Side-chain swaps in a minibinder for a DUF6933 protein

Target, a DUF6933 domain-containing protein from Gammaproteobacteria: MLVFNLSKAAAEFFTVTRKGEKISCIEPAPHKTIAESIKTPFFPKDIEAQKNNDFQWQWVVHCVSVKRQKYLLVMDYHSRYCLTFPAGKKGDQYEFFNLVEKHLKSTFRYIAHEKMINTVEVDSCVDVYNSLVNTCAFYQRGDRSVQAHINEVVWHLERLCFEDGMIKENIDCLRFNLFTGQIPRRIKGNKDYLFPNQEYLSYWLKAFSAENRVPFINNDNIIDFSQYVKKC

Starting binder, 75 residues: MTLQEILEKHGMSPETAQEFVEDLIEIIEETRDEQAESKKIRELLDRYGFDIDALSMADTSELYNGLADVFDEVD

Predicted structure:
Amino acid sequence: MLVFNLSKAAAEFFTVTRKGEKISCIEPAPHKTIAESIKTPFFPKDIEAQKNNDFQWQWVVHCVSVKRQKYLLVMDYHSRYCLTFPAGKKGDQYEFFNLVEKHLKSTFRYIAHEKMINTVEVDSCVDVYNSLVNTCAFYQRGDRSVQAHINEVVWHLERLCFEDGMIKENIDCLRFNLFTGQIPRRIKGNKDYLFPNQEYLSYWLKAFSAENRVPFINNDNIIDFSQYVKKC
Amino acid sequence: MTLQEILEKHGMSPETAQEFVEDLIEIIEETRDEQAESKKIRELLDRYGFDIDALSMADTSELYNGLADVFDEVD
């Protein structure tokens, strides 16, 4: 499951008014903090966690406007890798999920290719991801240290948009996200700086290794209901 | 580099930089609303005359990591 932890601004983006009523995909959080939720879920390589479908990948989501264009900033809680892209339609959680999956997979494929990981191994990791990640959830909660790192990405985004031009195409998103993924991060409990590009690749290779594959799940042979059923 | 060290690098006395960090911690402990906290932190930076936009990219990274460290220590 992808877990999207929304800032107040991101929560407002996912809320629409219809006939005087506010409608959103946001649910009550299972725990007050993101850190508490992480202590409960297992990594995918644990067979017991796979059987229980307890896998959760925690992301922090923020929304900003730059020159009348809304952008979503979707930061991995662990690696601090940030997926920054033009926001789609307000309140459309299904379009959002599809955009996030597109960017998170294209980032992995690009970094893995740069590190000379062969295509068969990369495709295997993506297949394991697809077997484990079938749903998402939306909560309104945050983490102040993650938000500080998001705010630096916003600082770079604003400068880029005002100096060089707006981000529109997927290749422009990938270039910006790889750039901000080179910014060293300090995270509590770590002695050294983390580099989001390196940590993101490491997470993919560890979490979605072939040993973590869920039997009987294959996107080629099963209708991916995420496109039809709205995984949120 | 700690938040206090980056502030000192950019012209704060050790005493002034320590006062900034103490005021920051007070804001974090007293403020519940995310947007109000962000506003108070921007006002704190302005009160101490600190211009984030004048920093190099490397020093900007150290500043935001320093802020993240303080948040992690309080939380």
């Amino acid at each position: 499951m992808l877990v999207f932890n929304l800032s107040k601004a991101a929560a407002e983006f996912f809320t629409v008014t219809r006939k005087g009523e506010k409608i959103s995909c946001i649910e009550p959080a299972p725990h007050k903090t993101i850190a508490e939720s992480i202590k409960t879920p297992f990594f995918p390589k644990d067979i017991e966690a796979q059987k229980n479908n307890d896998f959760q990948w925690q992301w922090v989501v923020h929304c900003v406007s730059v020159k009348r264009q809304k952008y979503l900033l979707v930061m991995d809680y662990h690696s601090r890798y940030c997926l920054t892209f033009p926001a789609g339609k307000k309140g459309d959680q299904y379009e959002f999920f599809n955009l996030v999956e597109k960017h998170l997979k294209s980032t992995f494929r690009y970094i893995a290719h740069e590190k000379m990981i062969n295509t068969v191994e990369v495709d295997s990791c993506v297949d394991v991801y697809n077997s484990l990640v079938n749903t998402c959830a939306f909560y309104q909660r945050g983490d102040r240290s993650v938000q500080a790192h998001i705010n630096e990405v916003v600082w770079h985004l604003e400068r880029l948009c005002f100096e060089d031009g707006m981000i529109k195409e997927n290749i422009d998103c990938l270039r910006f996200n790889l750039f901000t993924g080179q910014i060293p991060r300090r995270i509590k409990g770590n002695k050294d700086y983390l580099f989001p590009n390196q940590e993101y690749l490491s997470y993919w290779l560890k979490a979605f290794s072939a040993e973590n594959r869920v039997p009987f799940i294959n996107n080629d042979n099963i209708i991916d209901f995420s496109q039809y059923v709205k995984k949120c | 580099m700690t938040l206090q060290e980056i502030l000192e690098k950019h012209g704060m006395s050790p005493e002034t930089a320590q006062e900034f960090v103490e005021d920051l911690i007070e804001i974090i402990e007293e403020t519940r609303d995310e947007q109000a906290e962000s506003k108070k932190i921007r006002e704190l930076l302005d009160r101490y005359g600190f211009d984030i936009d004048a920093l190099s990219m490397a020093d900007t990274s150290e500043l935001y990591n320093g802020l993240a460290d303080v948040f992690d220590e309080v939380d």

The target site includes a helical stretch from Arg144 to Arg159, a loop running through Ile183 to Lys188 and Tyr193, and patches around Lys8 and His62. The binder faces it mainly with its third and fourth helices. Structures and binding changes alike are computer predictions, with no laboratory measurement. Every swap is in the binder, and each variant is built on and compared with the best design so far.

1. Q: Would glutamate in place of Asn65 be a predicted step backward? A: Yes, modelled binding worsens sharply. Asn65, on the fourth helix, hydrogen-bonds to target His149 and the backbone of Pro184 and Arg186. Glutamate gains a salt bridge with target Arg185 but loses the Pro184 bond and sits near the negative Glu152. This spot seems to suit a neutral amide, which can both donate and accept hydrogen bonds.

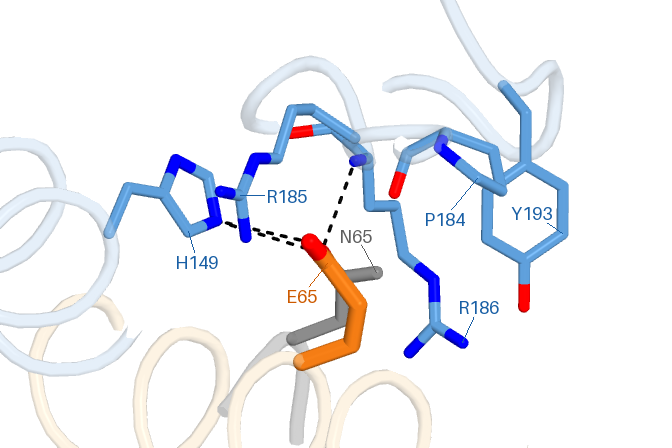
Glutamate (orange) in place of Asn65 (gray), with target residues including His149, Pro184 and Arg186 in blue. In every panel, a dashed line is a polar contact in that particular model; the text counts only contacts that most of the models share.

2. Q: Is the target predicted to be bound less tightly with arginine in place of Met1? A: No, about equally tightly. Both residues hydrogen-bond to target Arg186 through their own backbone, so the side chain probably matters little. Met1 stays.

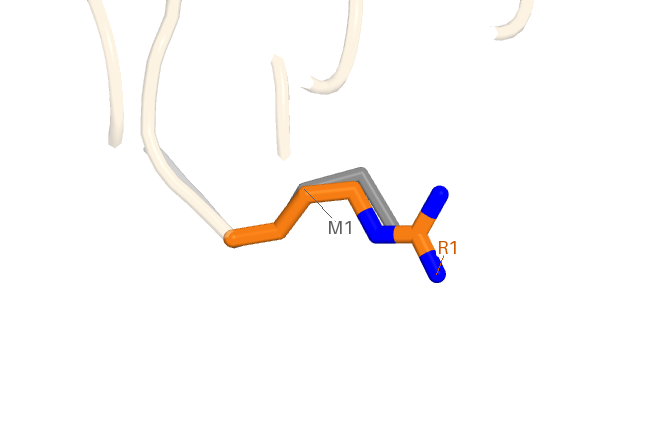
Arginine in place of Met1, with no target residue close enough to be drawn.

3. Q: True or false: tryptophan in place of Glu34, aspartate in place of Asn65, asparagine in place of Ala68 and glutamate in place of Asp75 would boost predicted affinity. A: False; it drops steeply. The original residues engage target Ser7 and Lys8, the His149 region and Arg144. The variant has no reliable modelled placement, and no single swap can be blamed.

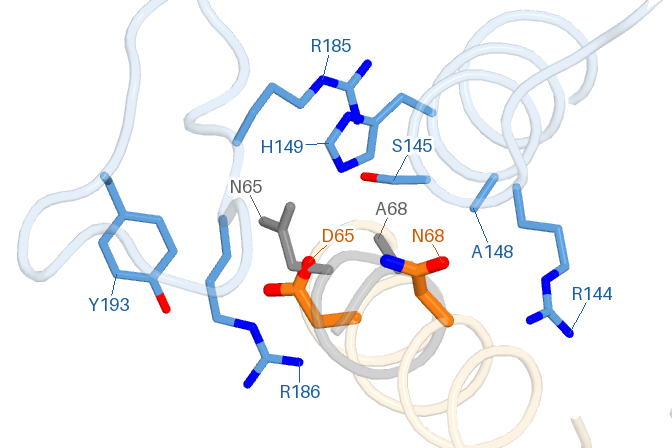
Aspartate in place of Asn65 and asparagine in place of Ala68, near target Ser145, His149 and Arg186.

4. Q: True or false: alanine in place of Ser61 makes a weaker binder in the model. A: False, predicted binding strengthens. This fourth-helix position keeps its backbone hydrogen bond to target Glu152, while binder Met57 gains packing on target Ile183. Shedding a hydroxyl may suit the nonpolar Ile183 and Pro184 nearby. Ala61 is carried forward.

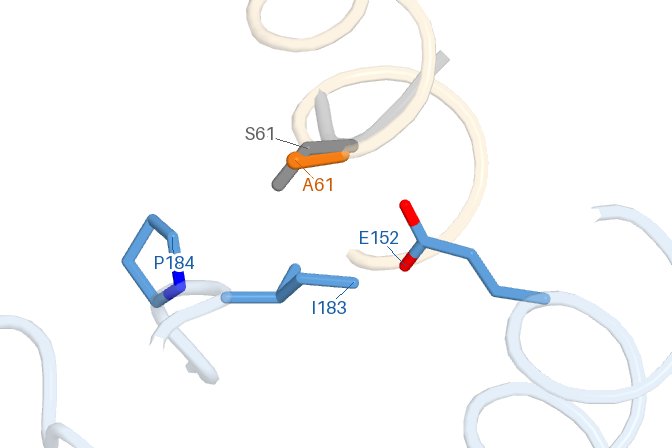
Alanine in place of Ser61, beside target Glu152, Ile183 and Pro184.

5. Q: Would leucines in place of Gln35 and Ile52, arginine in place of Asn65 and valine in place of Ala68 be a computed step backward? A: Yes, a large one, leaving no dependable model of the complex. Gln35 only grazes the target, and Ile52 rests on target Trp155. Larger residues at 65 and 68 may crowd the area around target His149, but these swaps are not isolated.

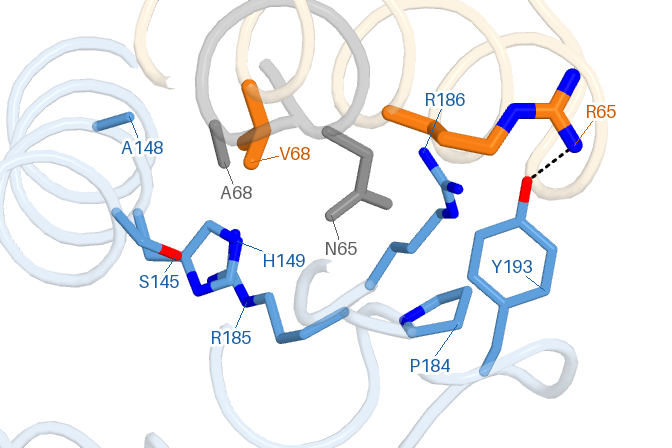
Arginine in place of Asn65 and valine in place of Ala68, near target His149, Arg185 and Arg186.

6. Q: Is looser binding expected with isoleucine in place of Met57, leucine in place of Asn65, glutamate in place of Asp69 and lysine in place of Phe71? A: Yes, far looser, and the predicted placement is uncertain. The originals, all on the fourth helix, touch target Phe179, His149, Arg186 and Arg144 respectively. Leucine cannot make asparagine's side-chain hydrogen bonds, though any of the swaps could contribute.

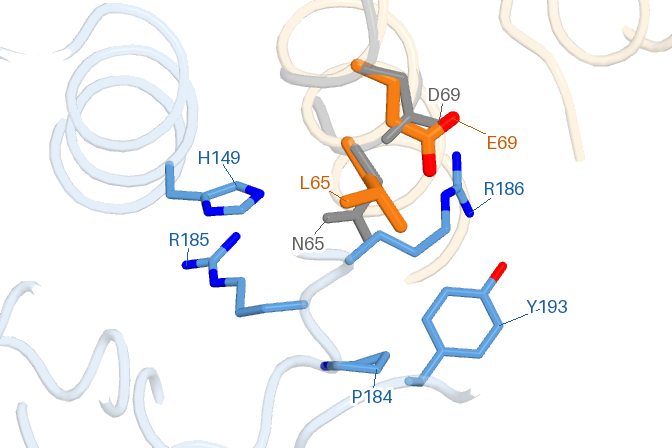
Leucine in place of Asn65 and glutamate in place of Asp69, laid onto the earlier design's pose near target His149 and Arg186.

7. Q: True or false: glycine in place of Ala61 would raise computed affinity. A: False; it stays about level. The backbone bond to target Glu152 survives. Glycine also lacks serine's hydroxyl, which fits the idea that losing that group matters more than having a methyl. Ala61 stays.

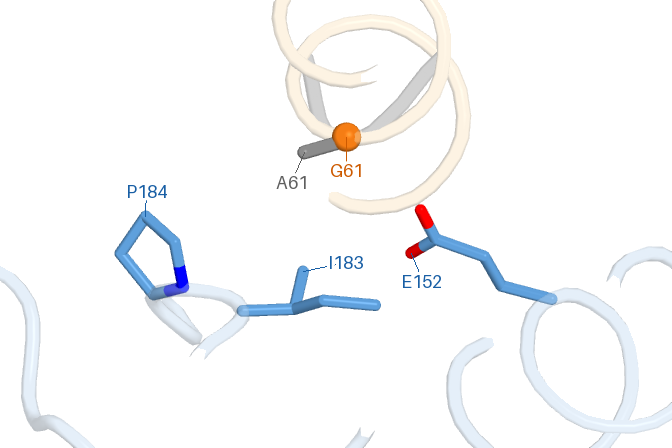
Glycine in place of Ala61, beside target Glu152, Ile183 and Pro184.

8. Q: True or false: valine in place of Ile28 weakens predicted binding. A: False; it barely shifts. On the second helix, the shorter branched residue keeps both the packing and the backbone hydrogen bond with target Arg144. Ile28 stays.

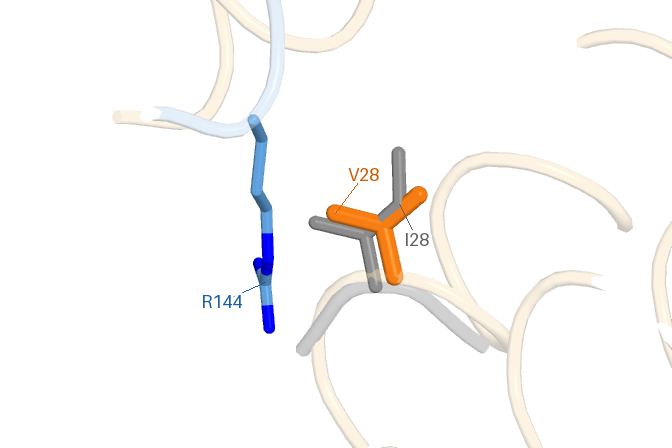
Valine in place of Ile28, next to target Arg144.

9. Q: Would leucine in place of Glu62 set the binder back in the model? A: Yes, predicted binding worsens. Glu62, on the fourth helix, forms a salt bridge with target Arg186 and a hydrogen bond with Tyr193. Leucine can form neither and finds no lasting contact, which likely explains the loss.

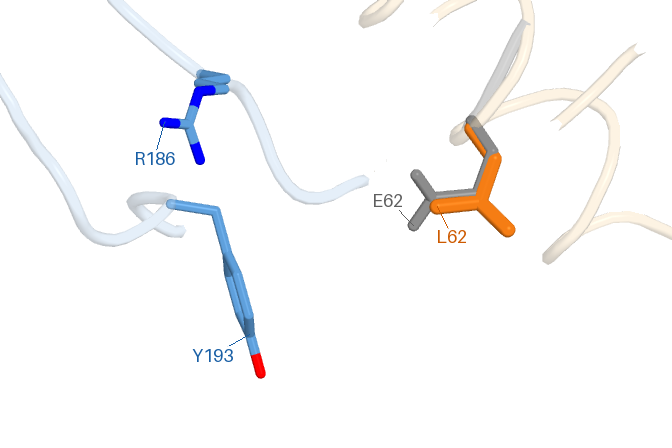
Leucine in place of Glu62, near target Arg186 and Tyr193.

10. Q: Is the target expected to be held less tightly with phenylalanine in place of Tyr64? A: No, more tightly. Either ring packs from the fourth helix against target Asn151 and Glu152, so the local contacts do not explain the gain. Elsewhere, binder Arg42 pairs with target Glu158 and binder Ala61 settles on target Pro184, while some other contacts lapse. Phe64 is carried forward.

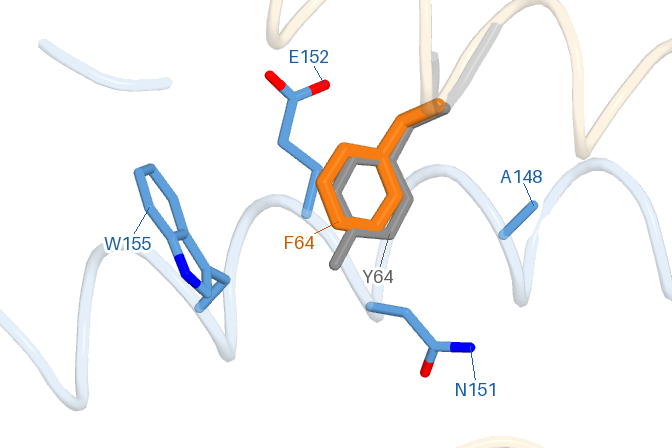
Phenylalanine in place of Tyr64, beside target Asn151, Glu152 and Trp155.

11. Q: True or false: asparagine in place of Gln35, alanines in place of Ser38 and Phe71, and valine in place of Thr60 would boost modelled affinity. A: True, it goes up. On the third helix, Asn35 hydrogen-bonds to target His62 and the Cys63 backbone, where glutamine only brushed the surface; position 38 still just grazes target Asn151. Val60 adds packing on target Trp155, and Ala71 keeps target Arg144 but loses Ala148. No swap can take sole credit, and all four are carried forward.

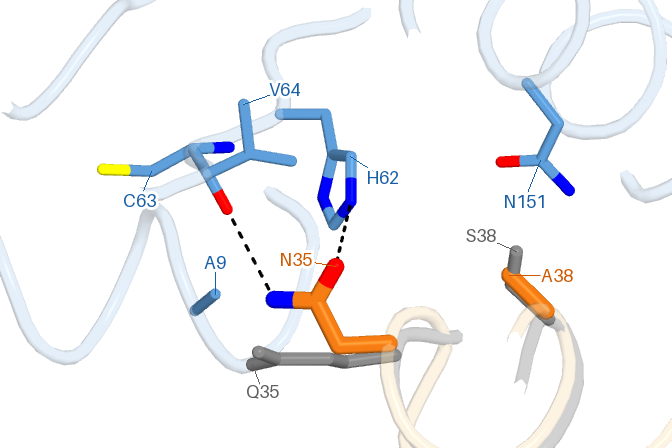
Asparagine in place of Gln35 and alanine in place of Ser38, near target His62, Cys63 and Asn151.

12. Q: True or false: histidine in place of Phe64 makes the binder weaker, as computed. A: False; predicted binding hardly moves. The smaller, more polar ring loses target Asn151 but still lies on Glu152, which is apparently enough. Phe64 stays.

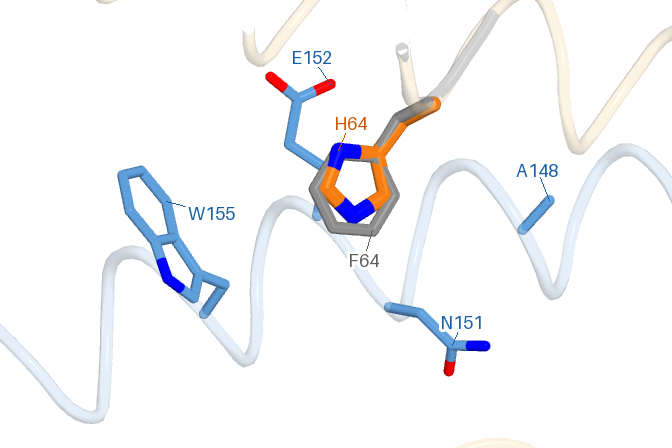
Histidine in place of Phe64, beside target Asn151 and Glu152.

13. Q: Would alanine in place of Val60 be a predicted step backward? A: No, more like standing still. Alanine gives up packing on target Glu152 but keeps Trp155, suggesting that a small nonpolar group suffices. Val60 stays.

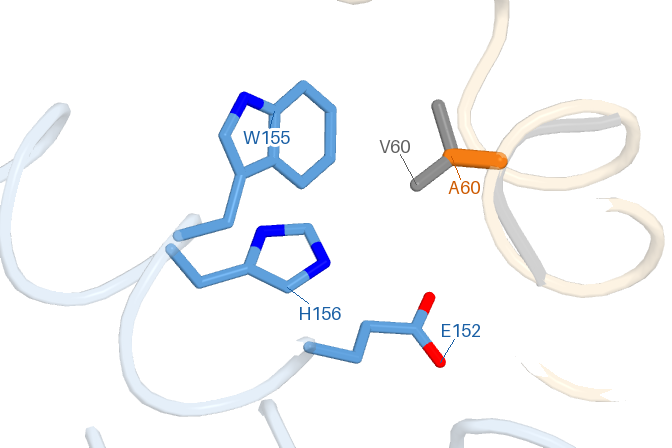
Alanine in place of Val60, near target Glu152 and Trp155.

14. Q: Will modelled binding loosen with tyrosine in place of Asp75? A: No, it is much the same. The binder's last residue loses its salt bridge with target Arg144 and gains no regular partner. An ion pair at a chain end may be too mobile to add much. Asp75 stays.

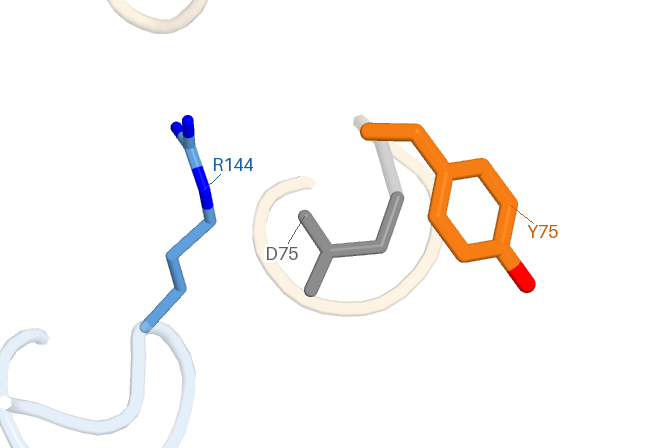
Tyrosine in place of Asp75, near target Arg144.

15. Q: True or false: lysine in place of Phe64 would increase predicted affinity. A: False; it falls sharply, with no trustworthy placement on the target. Although target Glu152 offers an opposite charge, a flexible, charged chain probably cannot replace a flat ring against Asn151 and Glu152.

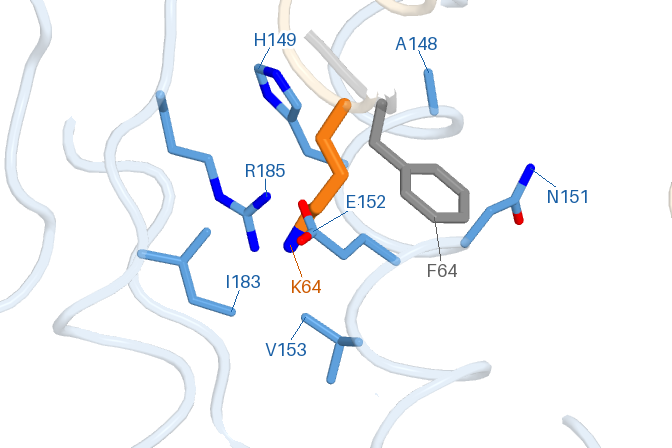
Lysine in place of Phe64, laid onto the earlier design's pose near target His149, Asn151 and Glu152.

16. Q: True or false: tyrosine in place of Phe64 weakens computed binding. A: False; it barely changes. The ring again packs on target Asn151 and Glu152. Phenylalanine's earlier edge does not recur in this background, so having a ring seems more important than the hydroxyl. Phe64 stays.

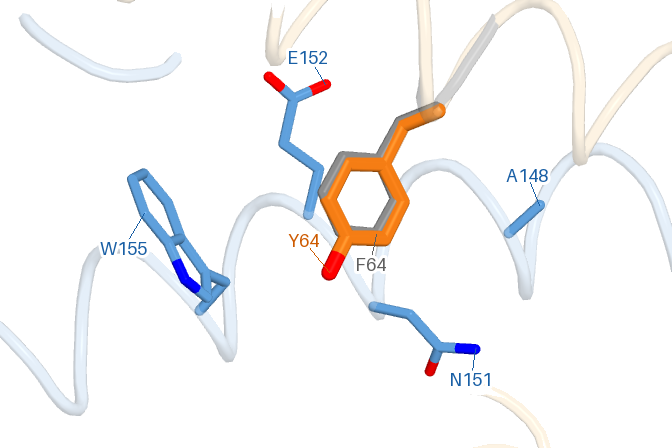
Tyrosine in place of Phe64, beside target Asn151, Glu152 and Trp155.

17. Q: Would lysine in place of Glu62, aspartate in place of Ala68, asparagine in place of Ala71 and isoleucine in place of Val74 be a modelled step backward? A: Yes, predicted binding worsens greatly. Lys62 loses the bonds to target Arg186 and Tyr193, and Asp68 trades target His149 for Ser145 and Ala148. Contacts at 71 and 74 are unchanged. The charge reversal is a plausible cause, given the leucine result at 62, but is not isolated.

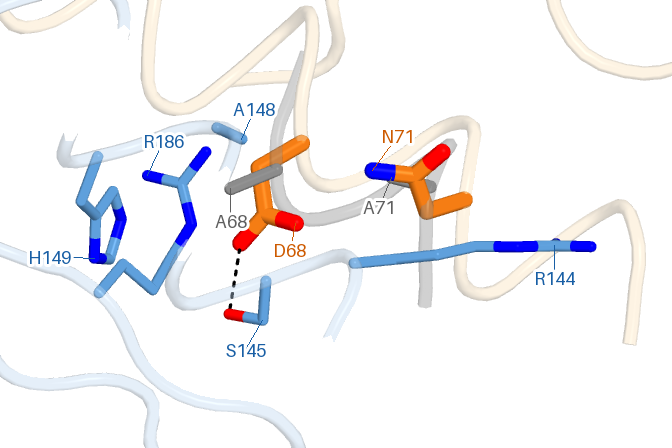
Aspartate in place of Ala68 and asparagine in place of Ala71, near target Arg144, Ser145 and His149.

18. Q: Is a looser hold predicted with leucine in place of Arg42? A: No, about an equal one. This third-helix position loses its salt bridge with target Glu158 and makes no consistent new contact, so that pair appears dispensable. Arg42 stays.

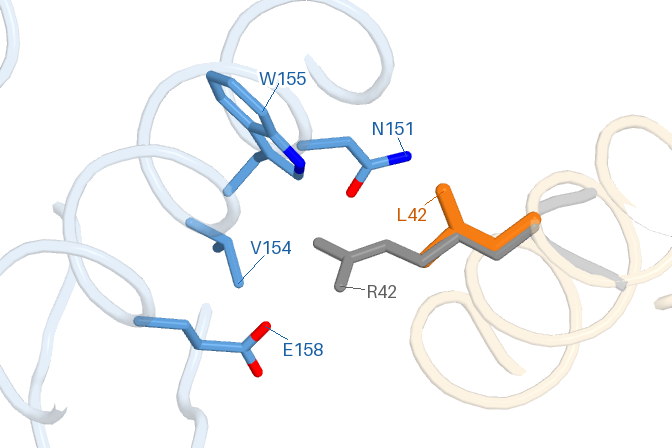
Leucine in place of Arg42, near target Trp155 and Glu158.

The best design overall is variant 11, carrying Asn35, Ala38, Val60, Ala61, Phe64 and Ala71. Its interface is confidently modelled, and it is predicted to bind far better than the starting binder.

Final sequence: MTLQEILEKHGMSPETAQEFVEDLIEIIEETRDENAEAKKIRELLDRYGFDIDALSMADVAELFNGLADVADEVD

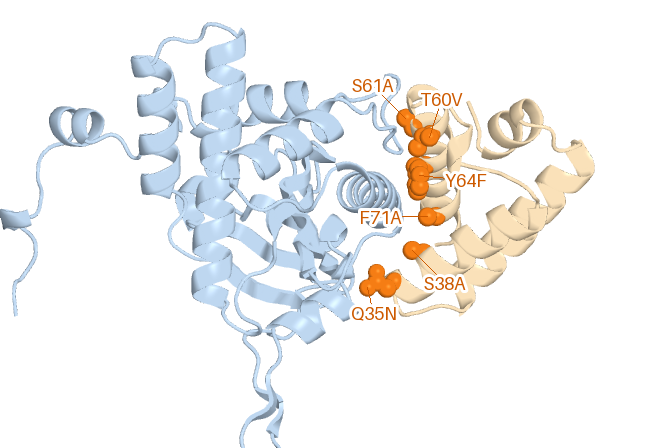
The whole final complex, with the target pale blue, the binder pale orange and side chains that differ from the start as orange spheres.

The predictions favor a binder anchored by its fourth helix. They favor asparagine at 65, bonding to target His149 and the Pro184 and Arg186 backbone; glutamate at 62, facing target Arg186 and Tyr193; and an aromatic ring at 64, against target Glu152. Alanine or glycine suits 61, and a small nonpolar residue fits at 60 beside target Trp155. Asn35, reaching target His62, and Ala68, against target His149, are reasonable to keep, though neither is tested alone.

Binder positions 1, 28, 42 and 75 tolerate the single swaps tried, even where a salt bridge is lost. The predictions argue against lysine at 64, removing the acid at 62 and replacing Asn65: every variant that changes that asparagine is computed to bind far worse, though only glutamate is tried on its own.